Designing a minibinder against the FAD assembly factor SdhE

Target, SdhE from Pseudomonadota: MPQEIDPQARRRRVQYRANHRGTKEMDILLGRFADATLEQMTAGELVLFEQMLALPDPQLDGWIRGDQPPEIFADLIERIRAFHRF

Starting minibinder: HKIARELKKMEKLMKRELAKIFGIVQKVGSQKVLKEHLPFATRIIHEFDDVVDAFKNKGEKAGWKAFDEYKKKLPKDIKKEEKKVLKELKKKLQ

Co-folded model of the target and the binder:
């Protein structure tokens, strides 16, 4: 199909969305993680990350900083936390 | 610069509207309800990306046509989805 089934197109969308949050802090938290990890994500992981990035930054920021995320995003949030602790 | 400015304004509006809906979803506090409404968010974002793509690949006239259609449709889609999530919140409070 000539539609947006292309995994590379999805990676570009996700990379853009992660890097254009509107604050330097959120660009760093989400954008640098995305830049480092997107090529290694499975299609299922990409869909999940795209879905999480559609949510408001205050929620994402809270989860990254220690609030308990929804179970669907728990692993992804832990990966982001681990990425930045170094 | 006019195209870029208008697209940025529309993107901010779209994000603001999605934030309202998912604020209500958060109040519901149900992982099932969250999963049910996530595809709406990705669809709204994909439709915005299609507007951007129209400017890039189909020309300025096609871009503005897609933009105007998105601008007209977005409030209607948001209102419809908001009603659904408010229904879920009402069920929780009963």
């Amino acid at each position: 199909m000539p539609q947006e089934i292309d995994p590379q197109a999805r990676r570009r969308r996700v990379q853009y969305r992660a890097n254009h949050r509107g604050t330097k802090e959120m660009d760093i938290l989400l954008g640098r993680f995305a830049d480092a990890t997107l090529e290694q994500m499975t299609a299922g992981e990409l869909v999940l990350f795209e879905q999480m990035l559609a949510l408001p930054d205050p929620q994402l920021d809270g989860w990254i900083r220690g609030d308990q995320p929804p179970e669907i995003f728990a692993d992804l949030i832990e990966r982001i936390r681990a990425f930045h602790r170094f | 610069h006019k195209i870029a400015r208008e697209l940025k304004k529309m993107e901010k509006l779209m994000k603001r509207e999605l934030a309202k809906i998912f604020g209500i979803v958060q109040k519901v506090g149900s992982q099932k309800v969250l999963k049910e409404h996530l595809p709406f968010a990705t669809r709204i974002i994909h439709e915005f990306d299609d507007v951007v793509d129209a400017f890039k690949n189909k020309g300025e006239k096609a871009g503005w046509k897609a933009f105007d259609e998105y601008k007209k449709k977005l409030p209607k889609d948001i209102k419809k989805e908001e009603k659904k999530v408010l229904k879920e919140l009402k069920k929780k409070l009963q």

All structures and binding changes described here were predicted by computation, and none was checked by experiment.

1. The first variant combined Q31N, L38Q and T42H in binder helix 2. Q31 had rested against the target's P70 and E71, L38 against Q51, L55 and F73, and T42 against E50 and Q51. Predicted affinity fell sharply, so the starting design remained the template. No reliable binding pose emerged. Putting a polar amide against nonpolar L55 and F73 may have been costly, although any of the substitutions could have contributed.

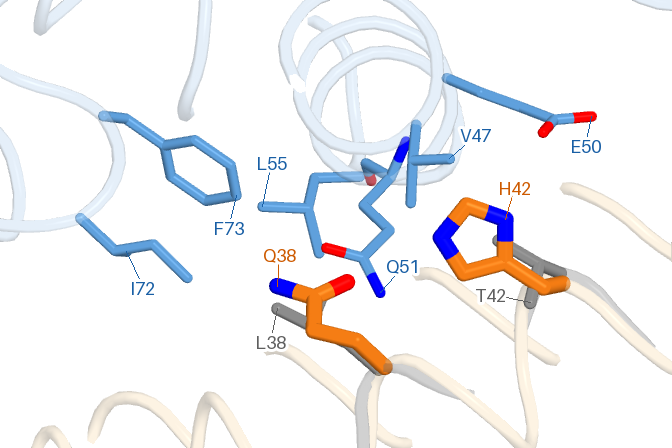
L38Q and T42H overlaid on the template's pose near target Q51, L55 and F73, with old side chains gray, new ones orange and target residues blue. Here and below, any dashes link polar atoms that lie close in one sampled model; the discussion ignores those that don't recur across predictions.

2. P39N and D53E replaced helix 2 residues that had no persistent contact with the target. This variant was predicted to bind far more tightly and became the template. N39 hydrogen-bonded to target Q51, while E53 found no partner. Elsewhere, binder F22 gained packing against target Q59 and W63, and binder K15, Q26 and K35 lost some contact. The new hydrogen bond and the removal of a helix-disrupting proline are plausible causes, though neither substitution was tested alone.

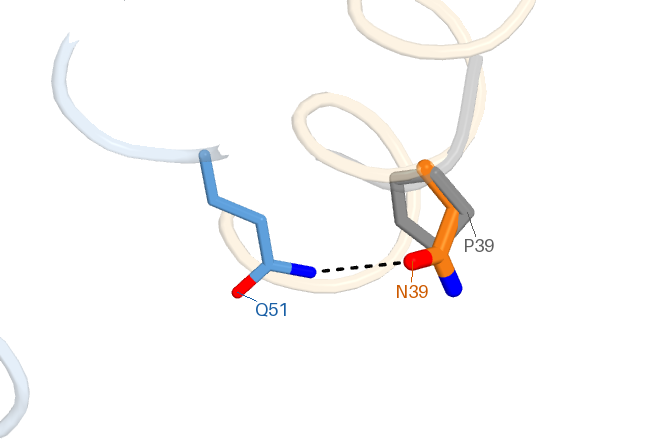
P39N beside target Q51.

3. A19K and F22M were made in helix 1, where A19 had touched target P56 and F22 had lain against L55, P56, Q59 and W63. The pair was expected to reduce affinity greatly and was discarded. The complex could not be modelled with confidence. A long, charged lysine may have fitted poorly where alanine met the proline ring, but its effect could not be separated from that of the methionine.

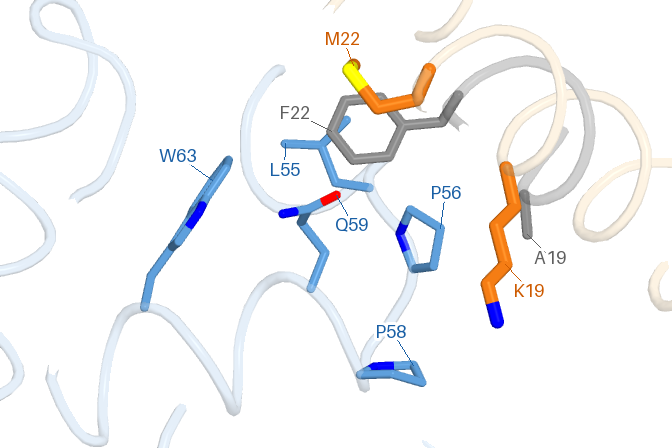
A19K and F22M near target L55, P56, Q59 and W63.

4. Y70F removed a hydroxyl from a helix 3 residue that made no lasting target contact. Predicted affinity was essentially unchanged, and the template was kept. F70 also stayed off the interface, which probably explains why this conservative change mattered so little.

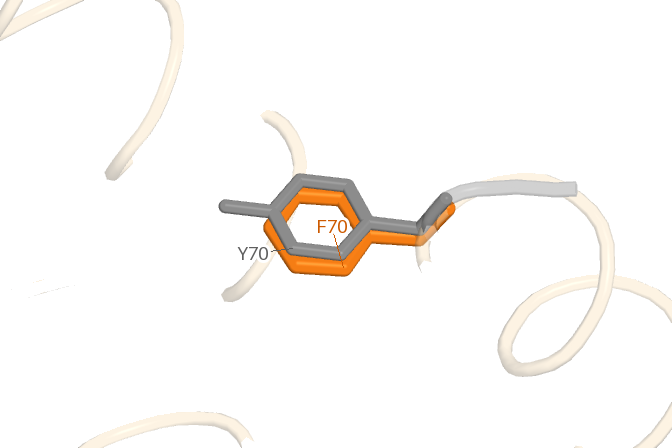
Y70F, with no target residue close enough to be drawn.

5. H46N replaced a helix 2 histidine that had packed against target R13 and E50 and hydrogen-bonded to E50. Predicted affinity rose, and the variant became the template. N46 hydrogen-bonded to target R17 instead, and binder D50 and E53 both formed salt bridges with R13. Binder E11 lost its salt bridge to R17, but K15 no longer held a like charge near that arginine. The smaller side chain may have let R13 reach the acidic residues of helix 2.

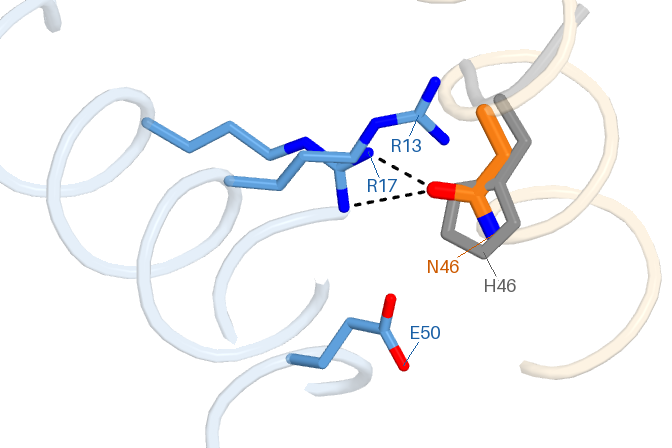
H46N among target R13, R17 and E50.

6. A19Y and L38F introduced aromatic rings in helices 1 and 2, where A19 had met target P56 and L38 had met Q51, L55 and F73. The variant was predicted to bind much more weakly and was dropped. Its placement on the target was uncertain. Either ring may have been too bulky for the space available, even though phenylalanine preserved the nonpolar character of position 38.

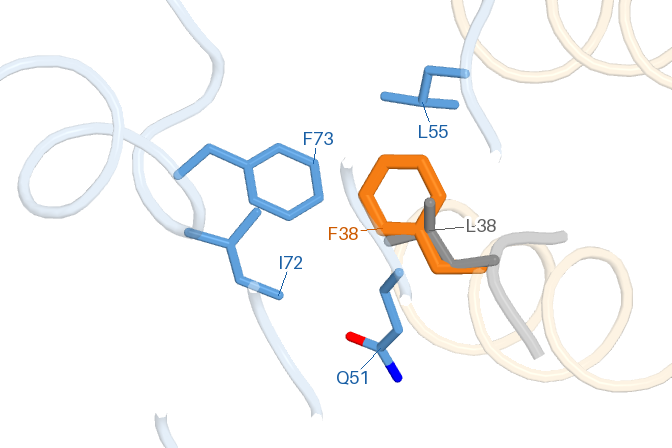
L38F near target Q51, L55, I72 and F73.

7. K35Y and N39S altered helix 2, where K35 had only grazed target I72 and N39 had hydrogen-bonded to Q51. Predicted affinity decreased, so the template stood. Y35 packed against I72, but S39 scarcely reached Q51, and binder D49 and E53 lost contacts with target R13. Serine was probably too short to keep the hydrogen bond, and the added packing apparently did not make up for the losses.

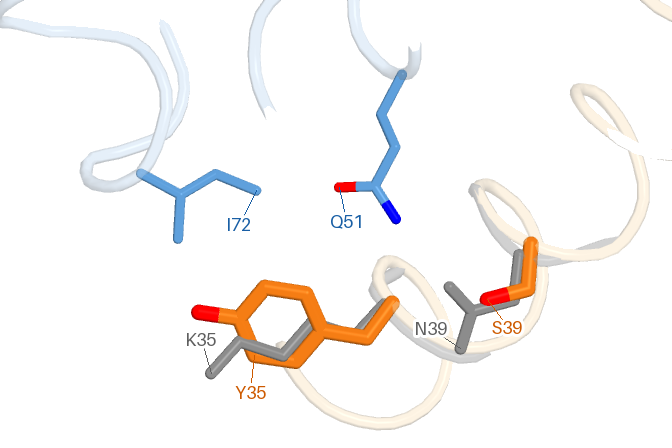
K35Y and N39S beside target I72 and Q51.

8. A19K, F22L and Q26F ran along helix 1. A19 had contacted target P56, F22 had covered L55, P56, Q59 and W63, and Q26 had hydrogen-bonded to Q59. A steep fall in predicted affinity ruled this variant out. No dependable pose was found. Phenylalanine could not supply the hydrogen bond of Q26, and the recurrence of A19K from variant 3 added to the suspicion that lysine suited position 19 poorly.

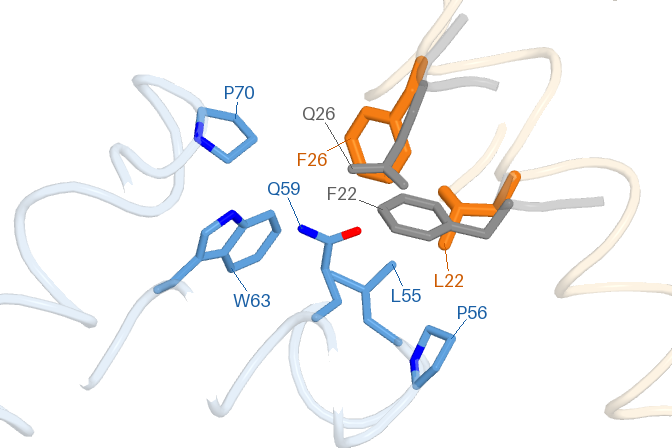
F22L and Q26F near target L55, P56, Q59 and W63.

9. The next variant carried A19Q in helix 1 with L38E and D49A in helix 2. A19 had touched target P56, L38 had nestled against Q51, L55 and F73, and D49 had packed on R13 while forming a salt bridge with R17. These substitutions were expected to reduce affinity severely and were not kept. The binding mode was left unresolved. Placing a charge at a largely nonpolar site, removing one beside the arginines and enlarging position 19 could each have done harm.

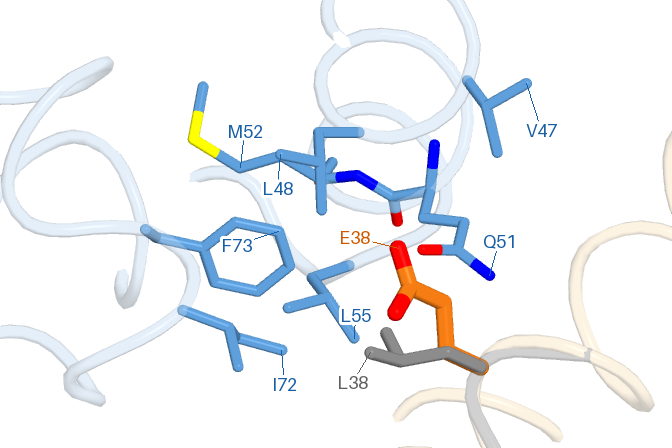
L38E overlaid on the template's pose near target Q51, L55, I72 and F73.

10. L13K, E53D and L93N changed one residue in each binder helix. L13 and L93 had made no regular contact with the target, whereas E53 had formed a salt bridge with target R13. The combination was expected to enhance affinity and became the template. D53, the residue originally at this position, kept the salt bridge, and K13 and N93 stayed clear of the target. The contacts therefore did not explain the gain or show which substitution produced it.

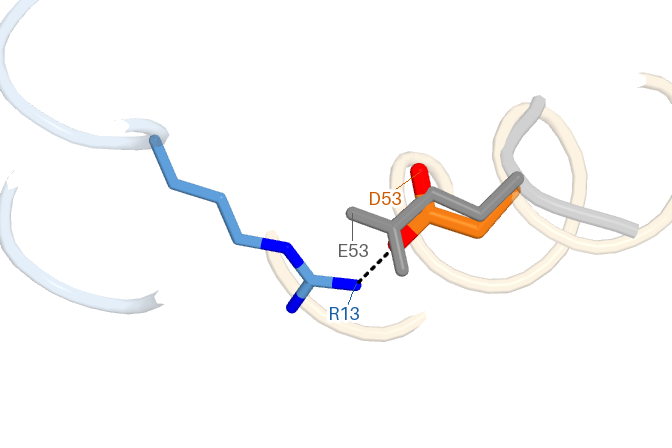
E53D beside target R13.

11. F22L in helix 1 was joined by L34I and D49N in helix 2. F22 had packed against target L55, P56, Q59 and W63, L34 against P70 and I72, and D49 against R13, with a salt bridge to R17. Predicted affinity fell a long way, and the template was retained. The model gave no trustworthy arrangement of the two proteins. Although each substitution looked mild, together they reshaped nonpolar side chains and removed a negative charge, which may have weakened the interface in several places at once.

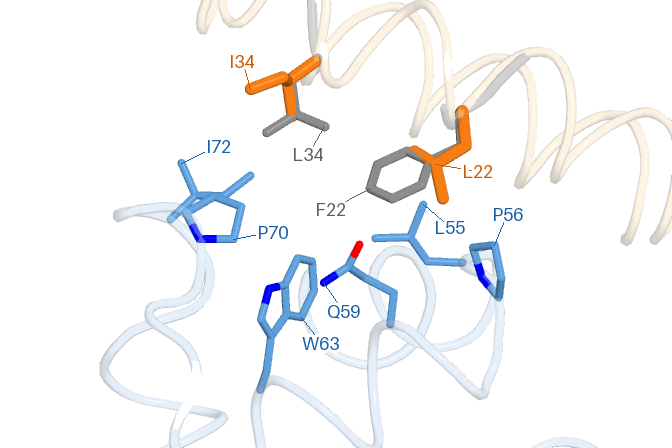
F22L and L34I overlaid on the template's pose near target L55, P56, W63, P70 and I72.

12. Q26H in helix 1 and D50Y in helix 2 replaced the binder's hydrogen-bond partner for target Q59 and one of its salt-bridge partners for R13. The variant was predicted to bind far more weakly and was set aside. H26 hardly touched Q59, Y50 made no stable contact, and binder D49 and D53 also lost their contacts with R13. Weakened polar interactions at both sites probably accounted for the drop.

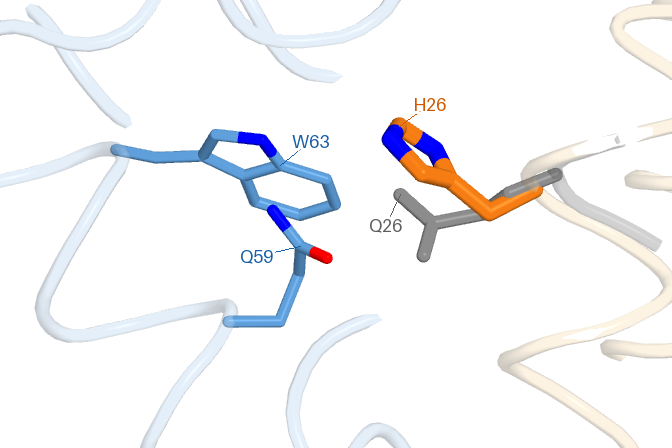
Q26H near target Q59 and W63.

13. F22S put a small polar residue in place of the helix 1 ring that had spanned target L55, P56, Q59 and W63. Predicted affinity stayed about level, and the template did not change. S22 still touched P56 and formed a hydrogen bond with Q59, while binder Q26 gained packing against Q59 and K35 against target I72. These contacts may have offset the lost aromatic surface. The ring thus appeared dispensable, so its loss alone was an unlikely explanation for variants 3, 8 and 11.

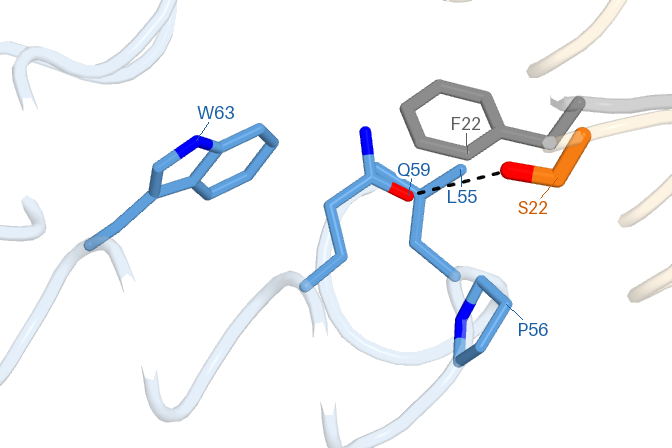
F22S near target L55, P56, Q59 and W63.

14. Q26H was next paired with D50N. In the template, Q26 had hydrogen-bonded to target Q59 and D50 had formed a salt bridge with R13. Predicted affinity decreased greatly, and the variant was rejected. H26 again only brushed Q59, N50 had no steady partner, and binder D49 and D53 lost their hold on R13. Asparagine is close to aspartate in size, which suggested that charge mattered at position 50. However, variants 12 and 14 shared Q26H, which could also explain both declines.

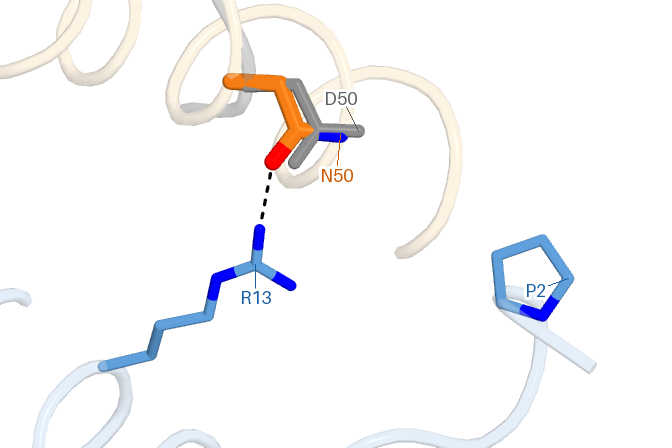
D50N near target P2 and R13.

15. I45L and D49H were made in helix 2. I45 had rested on target R17 and A54, and D49 had packed on R13 and formed a salt bridge with R17. The pair was expected to reduce affinity and was not carried forward. L45 retained only A54, while H49 lay against target R13 and Y16. Both residues had given up R17, and the histidine's packing was probably a poor exchange for a salt bridge.

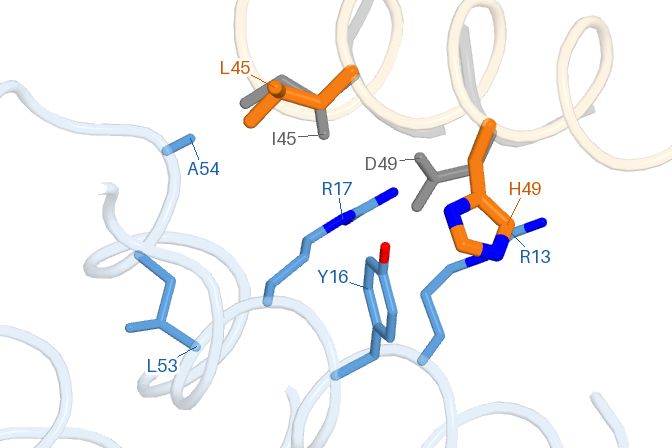
I45L and D49H near target R13, Y16, R17 and A54.

16. A19M and F22D changed helix 1, where A19 had contacted target P56 and F22 had contacted L55, P56, Q59 and W63. The variant was predicted to bind much more weakly, leaving the template in place. No convincing pose was obtained. Methionine may have crowded P56, or aspartate may have brought an unfavorable charge to a mostly nonpolar surface that had tolerated neutral serine.

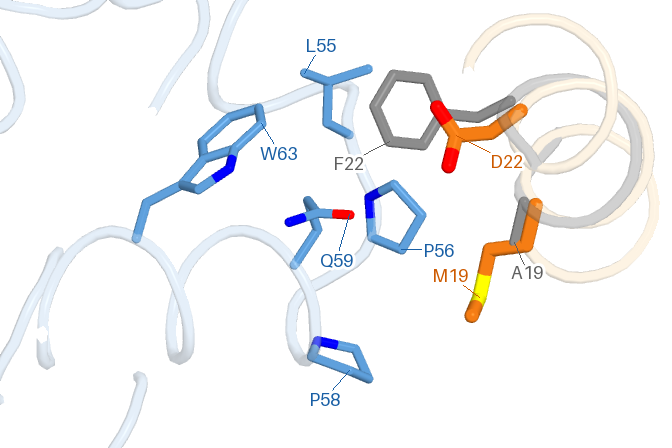
A19M and F22D overlaid on the template's pose near target L55, P56, Q59 and W63.

The best design was variant 10, which had a confidently modelled interface and was predicted to bind far more tightly than the starting design. It carried L13K, P39N, H46N and L93N, with position 53 restored to aspartate.

Final sequence: HKIARELKKMEKKMKRELAKIFGIVQKVGSQKVLKEHLNFATRIINEFDDVVDAFKNKGEKAGWKAFDEYKKKLPKDIKKEEKKVLKELKKKNQ

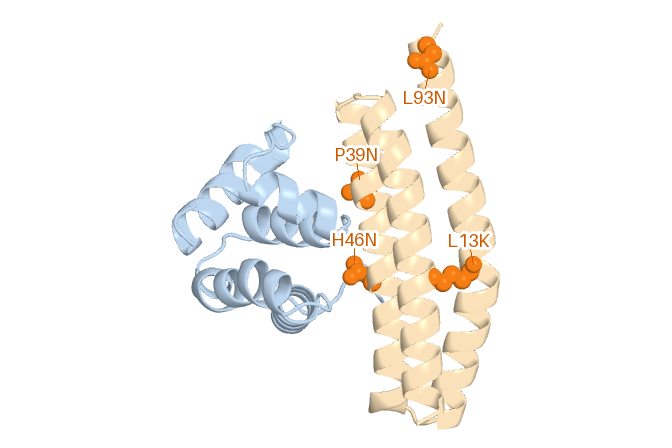
The final complex, with the target pale blue, the binder pale orange and side chains that differ from the start shown as orange spheres.

For this target, the predictions favored acidic residues at binder positions 49, 50 and 53, facing the target's R13 and R17. They also favored neutral amides as hydrogen-bond partners: binder N46 for target R17, N39 for Q51 and Q26 for Q59. The packing came from binder L34 against target P70 and I72, L38 against L55 and F73, T42 against E50, I45 against R17 and A54, and the small A19 against P56. Position 22 accepted either phenylalanine for packing or serine for hydrogen bonding.

The predictions argued against enlarging A19, replacing L38 with a polar, charged or aromatic residue, removing the charge of D49 or D50, and giving up the amide at position 26 or 39. Each of these changes was tested only alongside others, so these warnings are less certain than the single-substitution results at positions 22 and 46.